An arginine stood on one of the target's helices, a positive charge in a site that also offered glutamates, aromatic rings and leucines. Our target was indole-3-glycerol-phosphate synthase from Helicobacter, an enzyme of tryptophan biosynthesis, and our binder was a nanobody.

The target sequence: MMKQNAAQSHITKEQIQNAKVMIHARKSVIDFDTLGRTLAYSPYLSRFEVEAFTRKGDDKPKIAKRFSIQAHFDEVLFLQEASDYAQSKDNDAFLLDLRAQYEKIQSSENGLDTALESISLLRRHSTLPIIHADIFLEPYQILESALFGADNVLIPCAIHSKDSLSDLLHFARKLGFEPCIEVSDKAELKKAIFSGASMLYIPQNALDELLSLVPNTQMIMSDHSSDYGVDIVIIN

The starting nanobody: QVQLVESGGGLVQVGGSLRLSCVVSGSVSSLLDVGWYRQAPGKRREMVADIYLYLRKIYAGSVKGRFTISRDNAKKTSYLQMNNVKPEDTGVYYCRLLVFDDYWGQGTQVTVSS

In silico complex, binder last:
């Protein structure tokens, strides 16, 4: 069960610190400027068309499947599961949730094990859009998402100030994303809206409280069924 | 445009060692994911080893413990160190570079003799 109310993200201070350590290690392999120059040669264009995912009339919501990826994930098993999911025409997107890699510092043969490779692996094997969920702290990670072939990003509101979130949104849009912002309470909803968010992820435990407060111009993702009028339902 | 050139192939005795190199040239700022594949006569091309941008390494079960993949980003080169080679390691070895599209070299022949 999530914490006992919708006011708190489940992202711990330890997870944030672990993310910082891992980002620092990756920057020692390829720095921000080199990563940005490499991206300039990328043919990847976002396959996540906001209009196509916006629910119209009485249509059923679009479906995204959450894949929770550890740094030492089994590539063969992952691709098999992703392929089985993608066979149905009713399945519309992947949500690659890489946050599990931060629950403990992972043992690594070279200090750099990361779940990010799941994005590029999946991009090469499927035409379905990929939404990359992560503990997004800084623009470096947004560049990584684009480089590895993600089609959009899911950014947690709780760990950012209004200005920090606005800056990340702006940067992500420069790269062709229309970011989705995770909000779990009224304060986070307000912060996300005033930071310029146009797409929201609202966890199931917050949906009843927040849904009626969301402006009608916003696209909504949630773990809960279409009975609540969401545009994208995330299944597990 | 990106070009890949493999080198280091040749004849090697069973139990011996050989190091293959793959040099990448052209319009790239960095190596991304790099792979080594091999094809024996009459067989499908199979994965041997991959090394990702952040240095995670994946090996086919048949070569794990005997082969080591590495990369030198400054030289835009990947290496495949082949130790304790076996007759089934005979084939054409290709490097593969994933810089948004698949790029393949022309291959280098490895022949393991007794």
């Amino acid at each position: 069960m999530m914490k006992q109310n919708a006011a708190q993200s489940h992202i711990t201070k330890e997870q944030i610190q672990n993310a910082k350590v891992m980002i620092h290690a990756r920057k020692s392999v390829i720095d921000f400027d080199t990563l940005g120059r490499t991206l300039a040669y990328s043919p990847y264009l976002s396959r996540f068309e906001v209009e196509a995912f916006t629910r119209k009339g009485d249509d059923k919501p679009k479906i995204a499947k959450r894949f929770s990826i550890q740094a030492h994930f089994d590539e063969v098993l992952f691709l098999q599961e992703a392929s089985d999911y993608a066979q149905s025409k009713d399945n519309d997107a992947f949500l690659l949730d890489l946050r599990a890699q931060y629950e403990k510092i992972q043992s690594s043969e070279n200090g750099l094990d990361t779940a990010l490779e799941s994005i590029s692996l999946l991009r090469r094997h499927s035409t379905l859009p990929i939404i990359h969920a992560d503990i997004f702290l800084e623009p470096y990670q947004i560049l990584e998402s684009a480089l590895f072939g993600a089609d959009n990003v899911l950014i947690p509101c709780a760990i950012h100030s209004k200005d920090s979130l606005s800056d990340l949104l702006h940067f992500a849009r420069k790269l062709g994303f229309e970011p989705c912002i995770e909000v779990s309470d009224k304060a986070e909803l307000k912060k996300a809206i005033f930071s310029g968010a146009s797409m929201l992820y609202i966890p199931q435990n917050a949906l009843d409280e927040l849904l009626s407060l969301v402006p009608n111009t916003q696209m909504i993702m949630s773990d809960h069924s279409s009975d609540y009028g969401v545009d994208i339902v995330i299944i597990n | 445009q990106v070009q890949l050139v493999e080198s280091g192939g040749g004849l090697v005795q069973v139990g011996g060692s050989l190091r293959l190199s793959c040099v990448v040239s052209g319009s790239v700022s960095s190596l991304l994911d790099v792979g080594w594949y091999r094809q024996a006569p009459g067989k499908r091309r199979e994965m041997v080893a991959d090394i990702y941008l952040y240095l995670r390494k994946i090996y086919a079960g048949s070569v794990k413990g005997r082969f080591t993949i590495s990369r030198d980003n400054a030289k835009k080169t990947s290496y495949l160190q082949m130790n304790n080679v076996k007759p089934e390691d005979t084939g054409v070895y290709y490097c593969r570079l994933l810089v948004f599209d698949d790029y393949w070299g022309q291959g280098t022949q490895v022949t393991v003799s007794s």

Every structure and every change in binding here was predicted, not measured. Numbering runs sequentially along each chain and follows no antibody scheme.

That arginine, Arg124, lay against the nanobody's Leu98 and near the like charge of its Arg96, both in the third binding loop, CDR3. The first loop, CDR1, met target Tyr41, while CDR2 spread from target Glu75 to Phe148. Each mutant was made from the best design so far, the incumbent, and compared with it.

## Position 100

Changing phenylalanine 100 to arginine likely disfavored complex formation. The CDR3 ring had rested against target Thr38, Ser42, Pro43, Tyr44 and Leu147, and the mutant could not be placed reliably. Presumably the starting design relied on that ring covering a partly nonpolar patch.

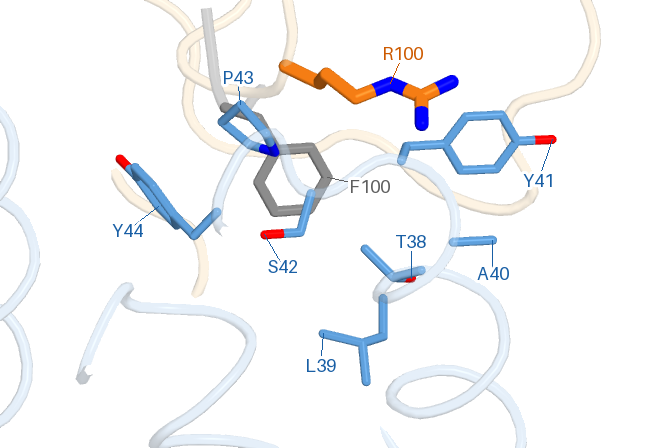
Phenylalanine 100 to arginine, with the old side chain gray, the new one orange, and target residues including Pro43 and Tyr44 blue. Only one of the repeated predictions is pictured each time, with dashes for its possible hydrogen bonds; a bond that most other predictions lack is treated as absent in the text.

## Positions 54 and 101

The predicted consequence of tyrosine 54 to lysine with aspartate 101 to threonine was greatly weakened binding. In CDR2, Tyr54 had nestled among target Arg26, Val29, Ile30, Thr114 and Phe148, hydrogen bonding to Tyr140 and Glu144. Binder Asp101 had no steady partner. No trustworthy pose emerged, and I suspected the lost tyrosine, although the mutations were not separated.

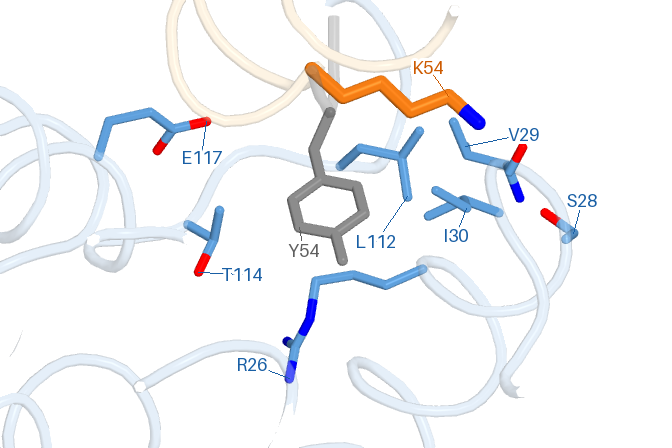
Tyrosine 54 to lysine, overlaid on the earlier pose near target Arg26, Val29 and Ile30.

## Position 100 again

With phenylalanine 100 to glycine, predicted binding went down, and the pose was uncertain. Glycine had no side chain to lay against target Pro43, Tyr44 and Leu147, suggesting that losing the ring was costly here even without adding a charge.

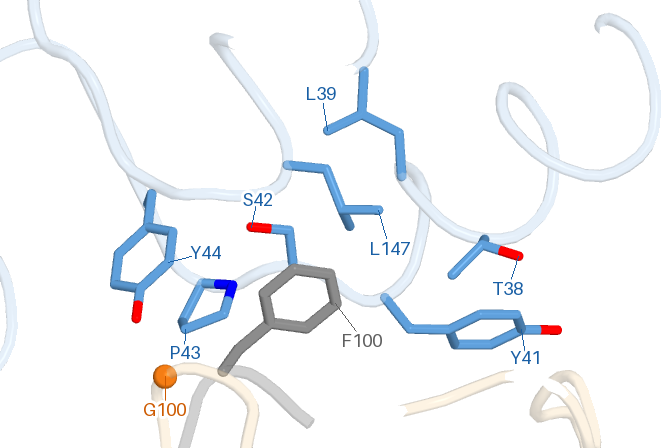
Phenylalanine 100 to glycine, beside target Pro43, Tyr44 and Leu147.

## Positions 56 and 100

Arginine 56 to alanine with phenylalanine 100 to leucine was predicted to strongly disfavor complex formation. Arg56, in CDR2, had made a salt bridge with target Glu75 and hydrogen bonds to the backbone of Ala71 and Phe73. An alanine side chain could do neither, and the CDR3 ring was gone too. Either loss might have mattered, and there was no dependable pose to inspect.

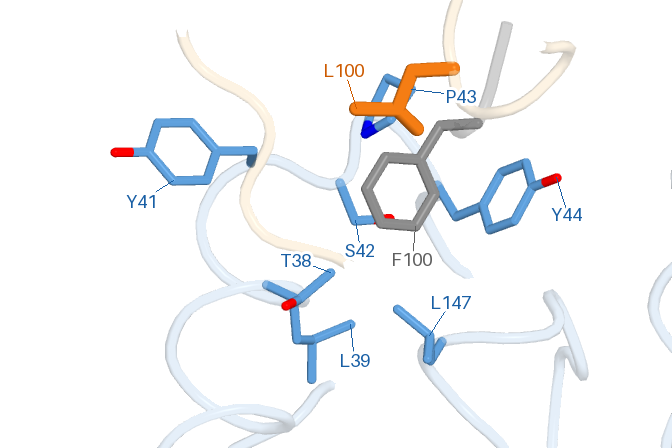
Phenylalanine 100 to leucine, overlaid on the earlier pose near target Thr38, Pro43 and Tyr44.

## Positions 29 and 55

Serine 29 to isoleucine with leucine 55 to glutamine resulted in stronger modelled binding. In CDR1, Ser29 had grazed target Thr34, Arg37 and Thr38, whereas isoleucine found no lasting contact. Binder position 55 only brushed target Leu112, before and after. These contacts did not explain the gain.

Elsewhere, binder Tyr52 gained a hydrogen bond to target Arg124, and binder Arg56 reached target Glu117 and the Thr114 backbone, so perhaps CDR2 had settled differently. This mutant became the incumbent.

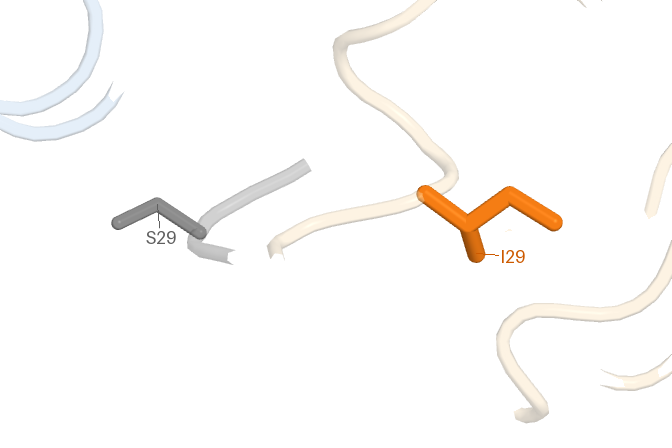
Serine 29 to isoleucine, with the old binder overlaid on the new pose and no target residue near enough to draw.

## Positions 52 and 54

With tyrosine 52 to isoleucine and tyrosine 54 to tryptophan, computed binding fell sharply, and no convincing pose remained. Both binder tyrosines had made hydrogen bonds, the first to target Arg124 and the second to Tyr140 and Glu144. Both replacements removed a hydroxyl and changed the shape, so I could not single out either.

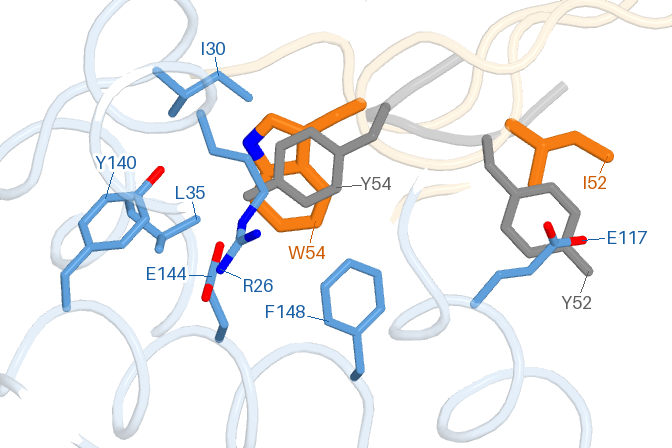
Tyrosine 52 to isoleucine and tyrosine 54 to tryptophan, near target Glu117, Tyr140 and Glu144.

## Positions 52 and 100

Tyrosine 52 to phenylalanine with phenylalanine 100 to glycine likely favored complex formation. Binder Phe52 gave up the hydrogen bond to target Arg124 but lay against Glu117, Leu121 and Arg124, whose carbon chains could suit a nonpolar ring. Binder Gly100 merely skimmed target Pro43 and Tyr44. Meanwhile, target Arg124 gained a salt bridge with binder Asp33 and no longer sat close to binder Arg96.

The same glycine had hurt the starting design, so its effect apparently depended on, or was outweighed by, the other mutations. Both changes were carried forward.

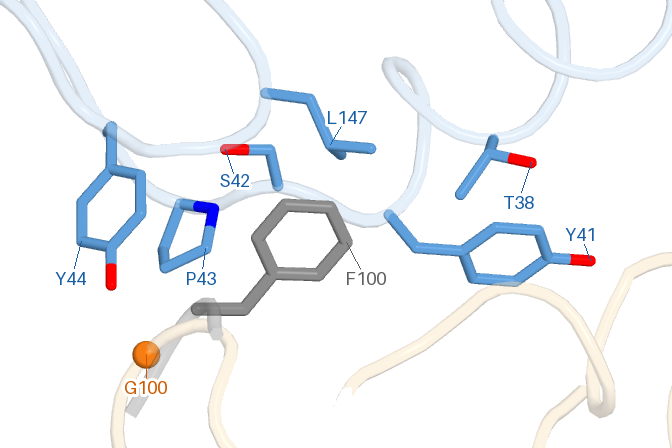
Phenylalanine 100 to glycine, near target Thr38, Pro43 and Tyr44.

## Position 99

The expected consequence of valine 99 to glutamine was strengthened binding. This CDR3 residue leaned on target Tyr44 either way. Binder Ile29 gained contact with target Tyr41, while binder Leu98 lost a backbone hydrogen bond to target Arg124. That trade offered no clear explanation, but Gln99 joined the incumbent.

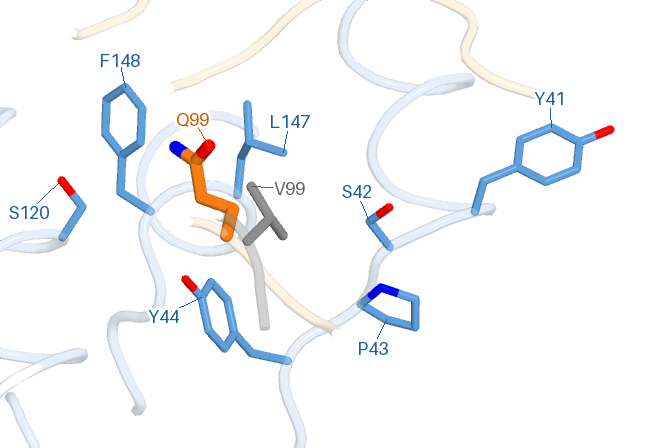
Valine 99 to glutamine, beside target Tyr41, Pro43 and Tyr44.

## Positions 29 and 52

With isoleucine 29 to methionine and phenylalanine 52 to leucine, predicted binding dropped steeply. Methionine lost the isoleucine's hold on target Arg37 and Tyr41. Leucine still met target Glu117 and Leu121, but the incumbent's salt bridge from Asp50 to target Arg124 disappeared. A branched chain and a flat ring may each have fitted better than their replacements.

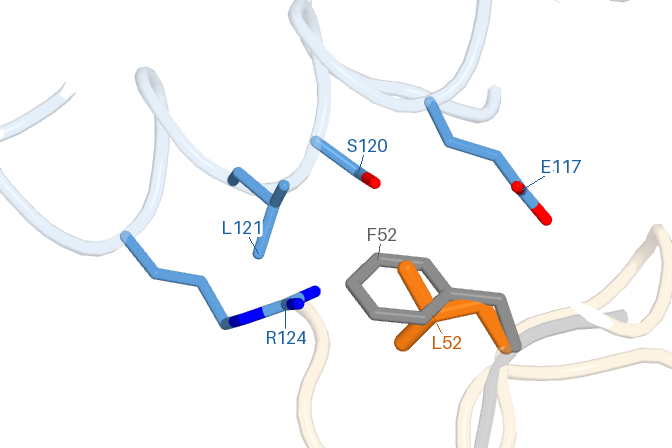
Phenylalanine 52 to leucine, facing target Glu117, Leu121 and Arg124.

## Position 33

Aspartate 33 to glutamate likely disfavored complex formation. In the incumbent, this CDR1 aspartate only grazed target Ser120 and Arg124, and the longer glutamate made a salt bridge to that arginine. However, binder Leu32 left target Thr38, binder Gln55 left target Asn110, and binder Arg56 lost its backbone hydrogen bond to target Glu117. The rearrangement may have cost more than the new contacts repaid.

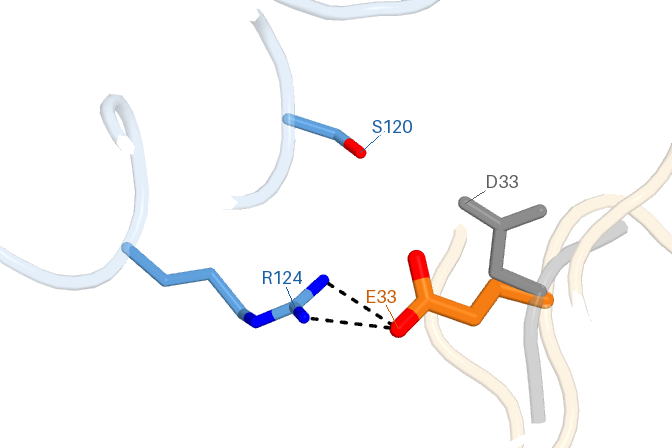
Aspartate 33 to glutamate, beside target Ser120 and Arg124.

## Position 56

Arginine 56 to lysine led to much weaker predicted binding. The arginine had paired with both Glu75 and Glu117 of the target and hydrogen bonded to the backbone of Ala71 and Thr114. Lysine kept the packing but, of those polar links, only the Glu75 bridge. Charge alone seemed insufficient, probably because arginine's broad guanidinium group could serve several partners at once.

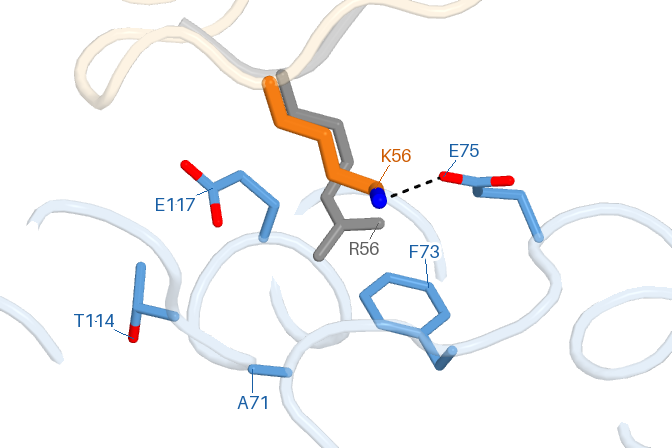
Arginine 56 to lysine, among target Ala71, Glu75, Thr114 and Glu117.

## Positions 53 and 56

With leucine 53 to phenylalanine and arginine 56 to tyrosine, modelled binding went far down, leaving no reliable pose. Binder Leu53 had touched target Val29, where a ring might have been crowded. Losing the arginine's salt bridges was another plausible cause, and the pair could not be disentangled.

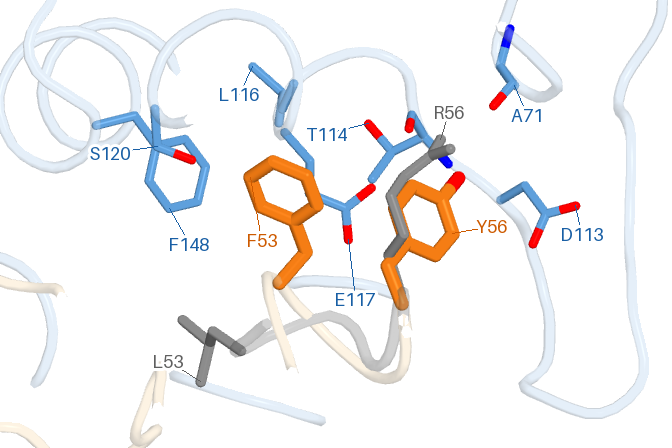
Leucine 53 to phenylalanine and arginine 56 to tyrosine, overlaid on the earlier pose near target Ala71, Glu117 and Phe148.

## Position 32

Leucine 32 to alanine was predicted to heavily disfavor complex formation. This CDR1 leucine had reached target Thr38 and Leu147, while alanine made no steady contact. Binder Phe100 had once covered those same residues, so the leucine may have been supplying the nonpolar cover that this patch needed.

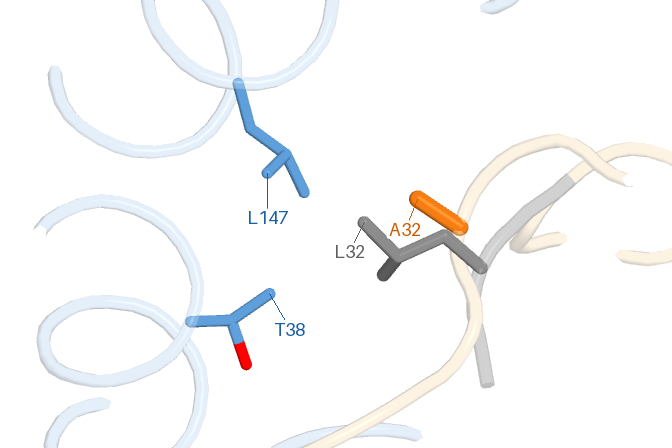
Leucine 32 to alanine, next to target Thr38 and Leu147.

## Back to position 100

The computed consequence of glycine 100 to lysine was roughly preserved binding. Glycine's backbone had hydrogen bonded to target Tyr44. Lysine instead bonded to the target's Pro43 backbone and lay along Pro43 and Tyr44, while binder Asp50 lost its bridge to target Arg124. Gains and losses perhaps cancelled, and the incumbent kept its glycine.

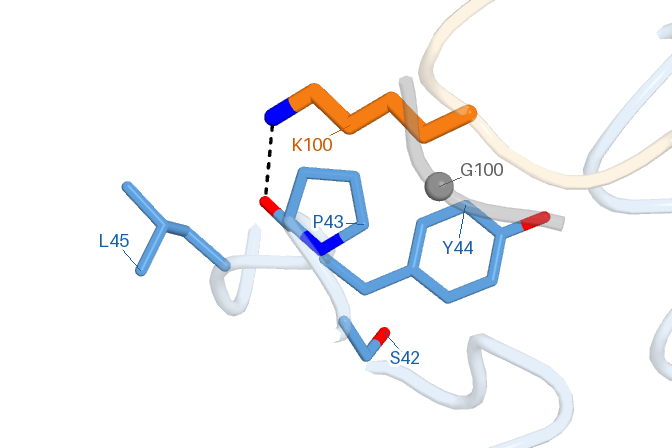
Glycine 100 to lysine, alongside target Ser42, Pro43 and Tyr44.

## Positions 98 and 100

With leucine 98 to valine and glycine 100 to serine, expected binding declined. The shorter valine still met target Arg124, while serine lost the backbone hydrogen bond to target Tyr44 and scarcely reached Pro43. Either mutation could have loosened the fit of CDR3.

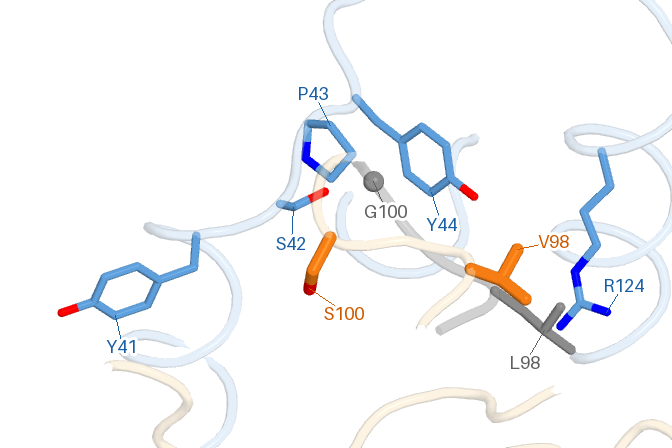
Leucine 98 to valine and glycine 100 to serine, near target Pro43, Tyr44 and Arg124.

## Positions 52 and 54 again

Phenylalanine 52 to tyrosine with tyrosine 54 to tryptophan was computed to strongly disfavor complex formation. Binder Tyr52 regained its hydrogen bond to target Arg124. Tryptophan kept much of the old packing but lost the hydrogen bonds to target Tyr140 and Glu144. I suspected that missing hydroxyl, although tryptophan was never tried alone.

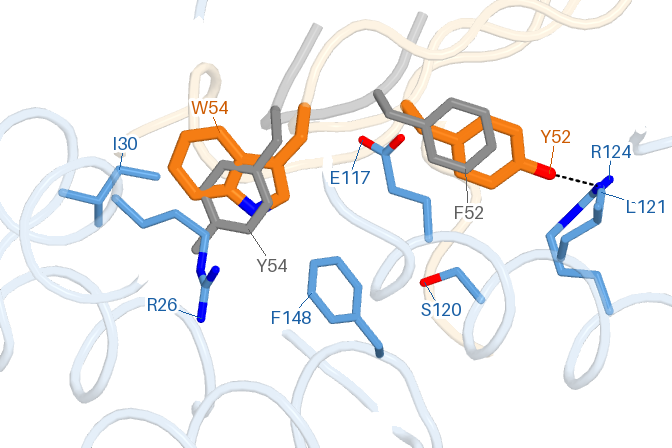
Phenylalanine 52 to tyrosine and tyrosine 54 to tryptophan, near target Ile30, Glu117, Arg124 and Phe148.

## What the predictions favored

The best design, predicted to bind far better than the start, combined serine 29 to isoleucine, tyrosine 52 to phenylalanine, leucine 55 to glutamine, valine 99 to glutamine and phenylalanine 100 to glycine. Its interface was modelled with confidence.

Its sequence: QVQLVESGGGLVQVGGSLRLSCVVSGSVISLLDVGWYRQAPGKRREMVADIFLYQRKIYAGSVKGRFTISRDNAKKTSYLQMNNVKPEDTGVYYCRLLQGDDYWGQGTQVTVSS

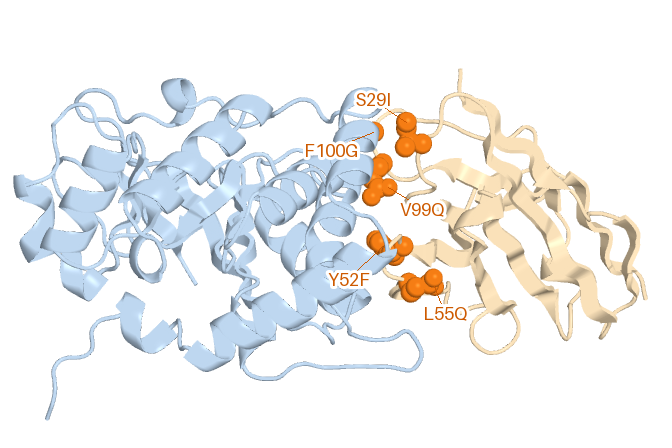
The whole final complex, with the target pale blue, the binder pale orange, and side chains that differ from the start as orange spheres.

The clearest predicted preferences were for arginine at binder position 56, engaging target Glu75, Glu117 and nearby backbone, and leucine at binder position 32, covering target Thr38 and Leu147. Paired mutations suggested three more on the binder: tyrosine at 54 to bond with target Tyr140 and Glu144, phenylalanine at 52 against target Glu117 and Leu121, and isoleucine at 29 against target Arg37 and Tyr41. Beside target Tyr44, the predictions favored the binder's Gln99 and, in that setting, accepted glycine or lysine at 100. Target Arg124 ended up with binder Asp50 for its charge and binder Leu98 for packing.

The predictions argued against trimming the binder's Leu32, replacing its Tyr54, exchanging its Arg56 even for lysine, or lengthening its Asp33 for an extra salt bridge. They favored side chains that matched this surface in reach and shape as well as in charge.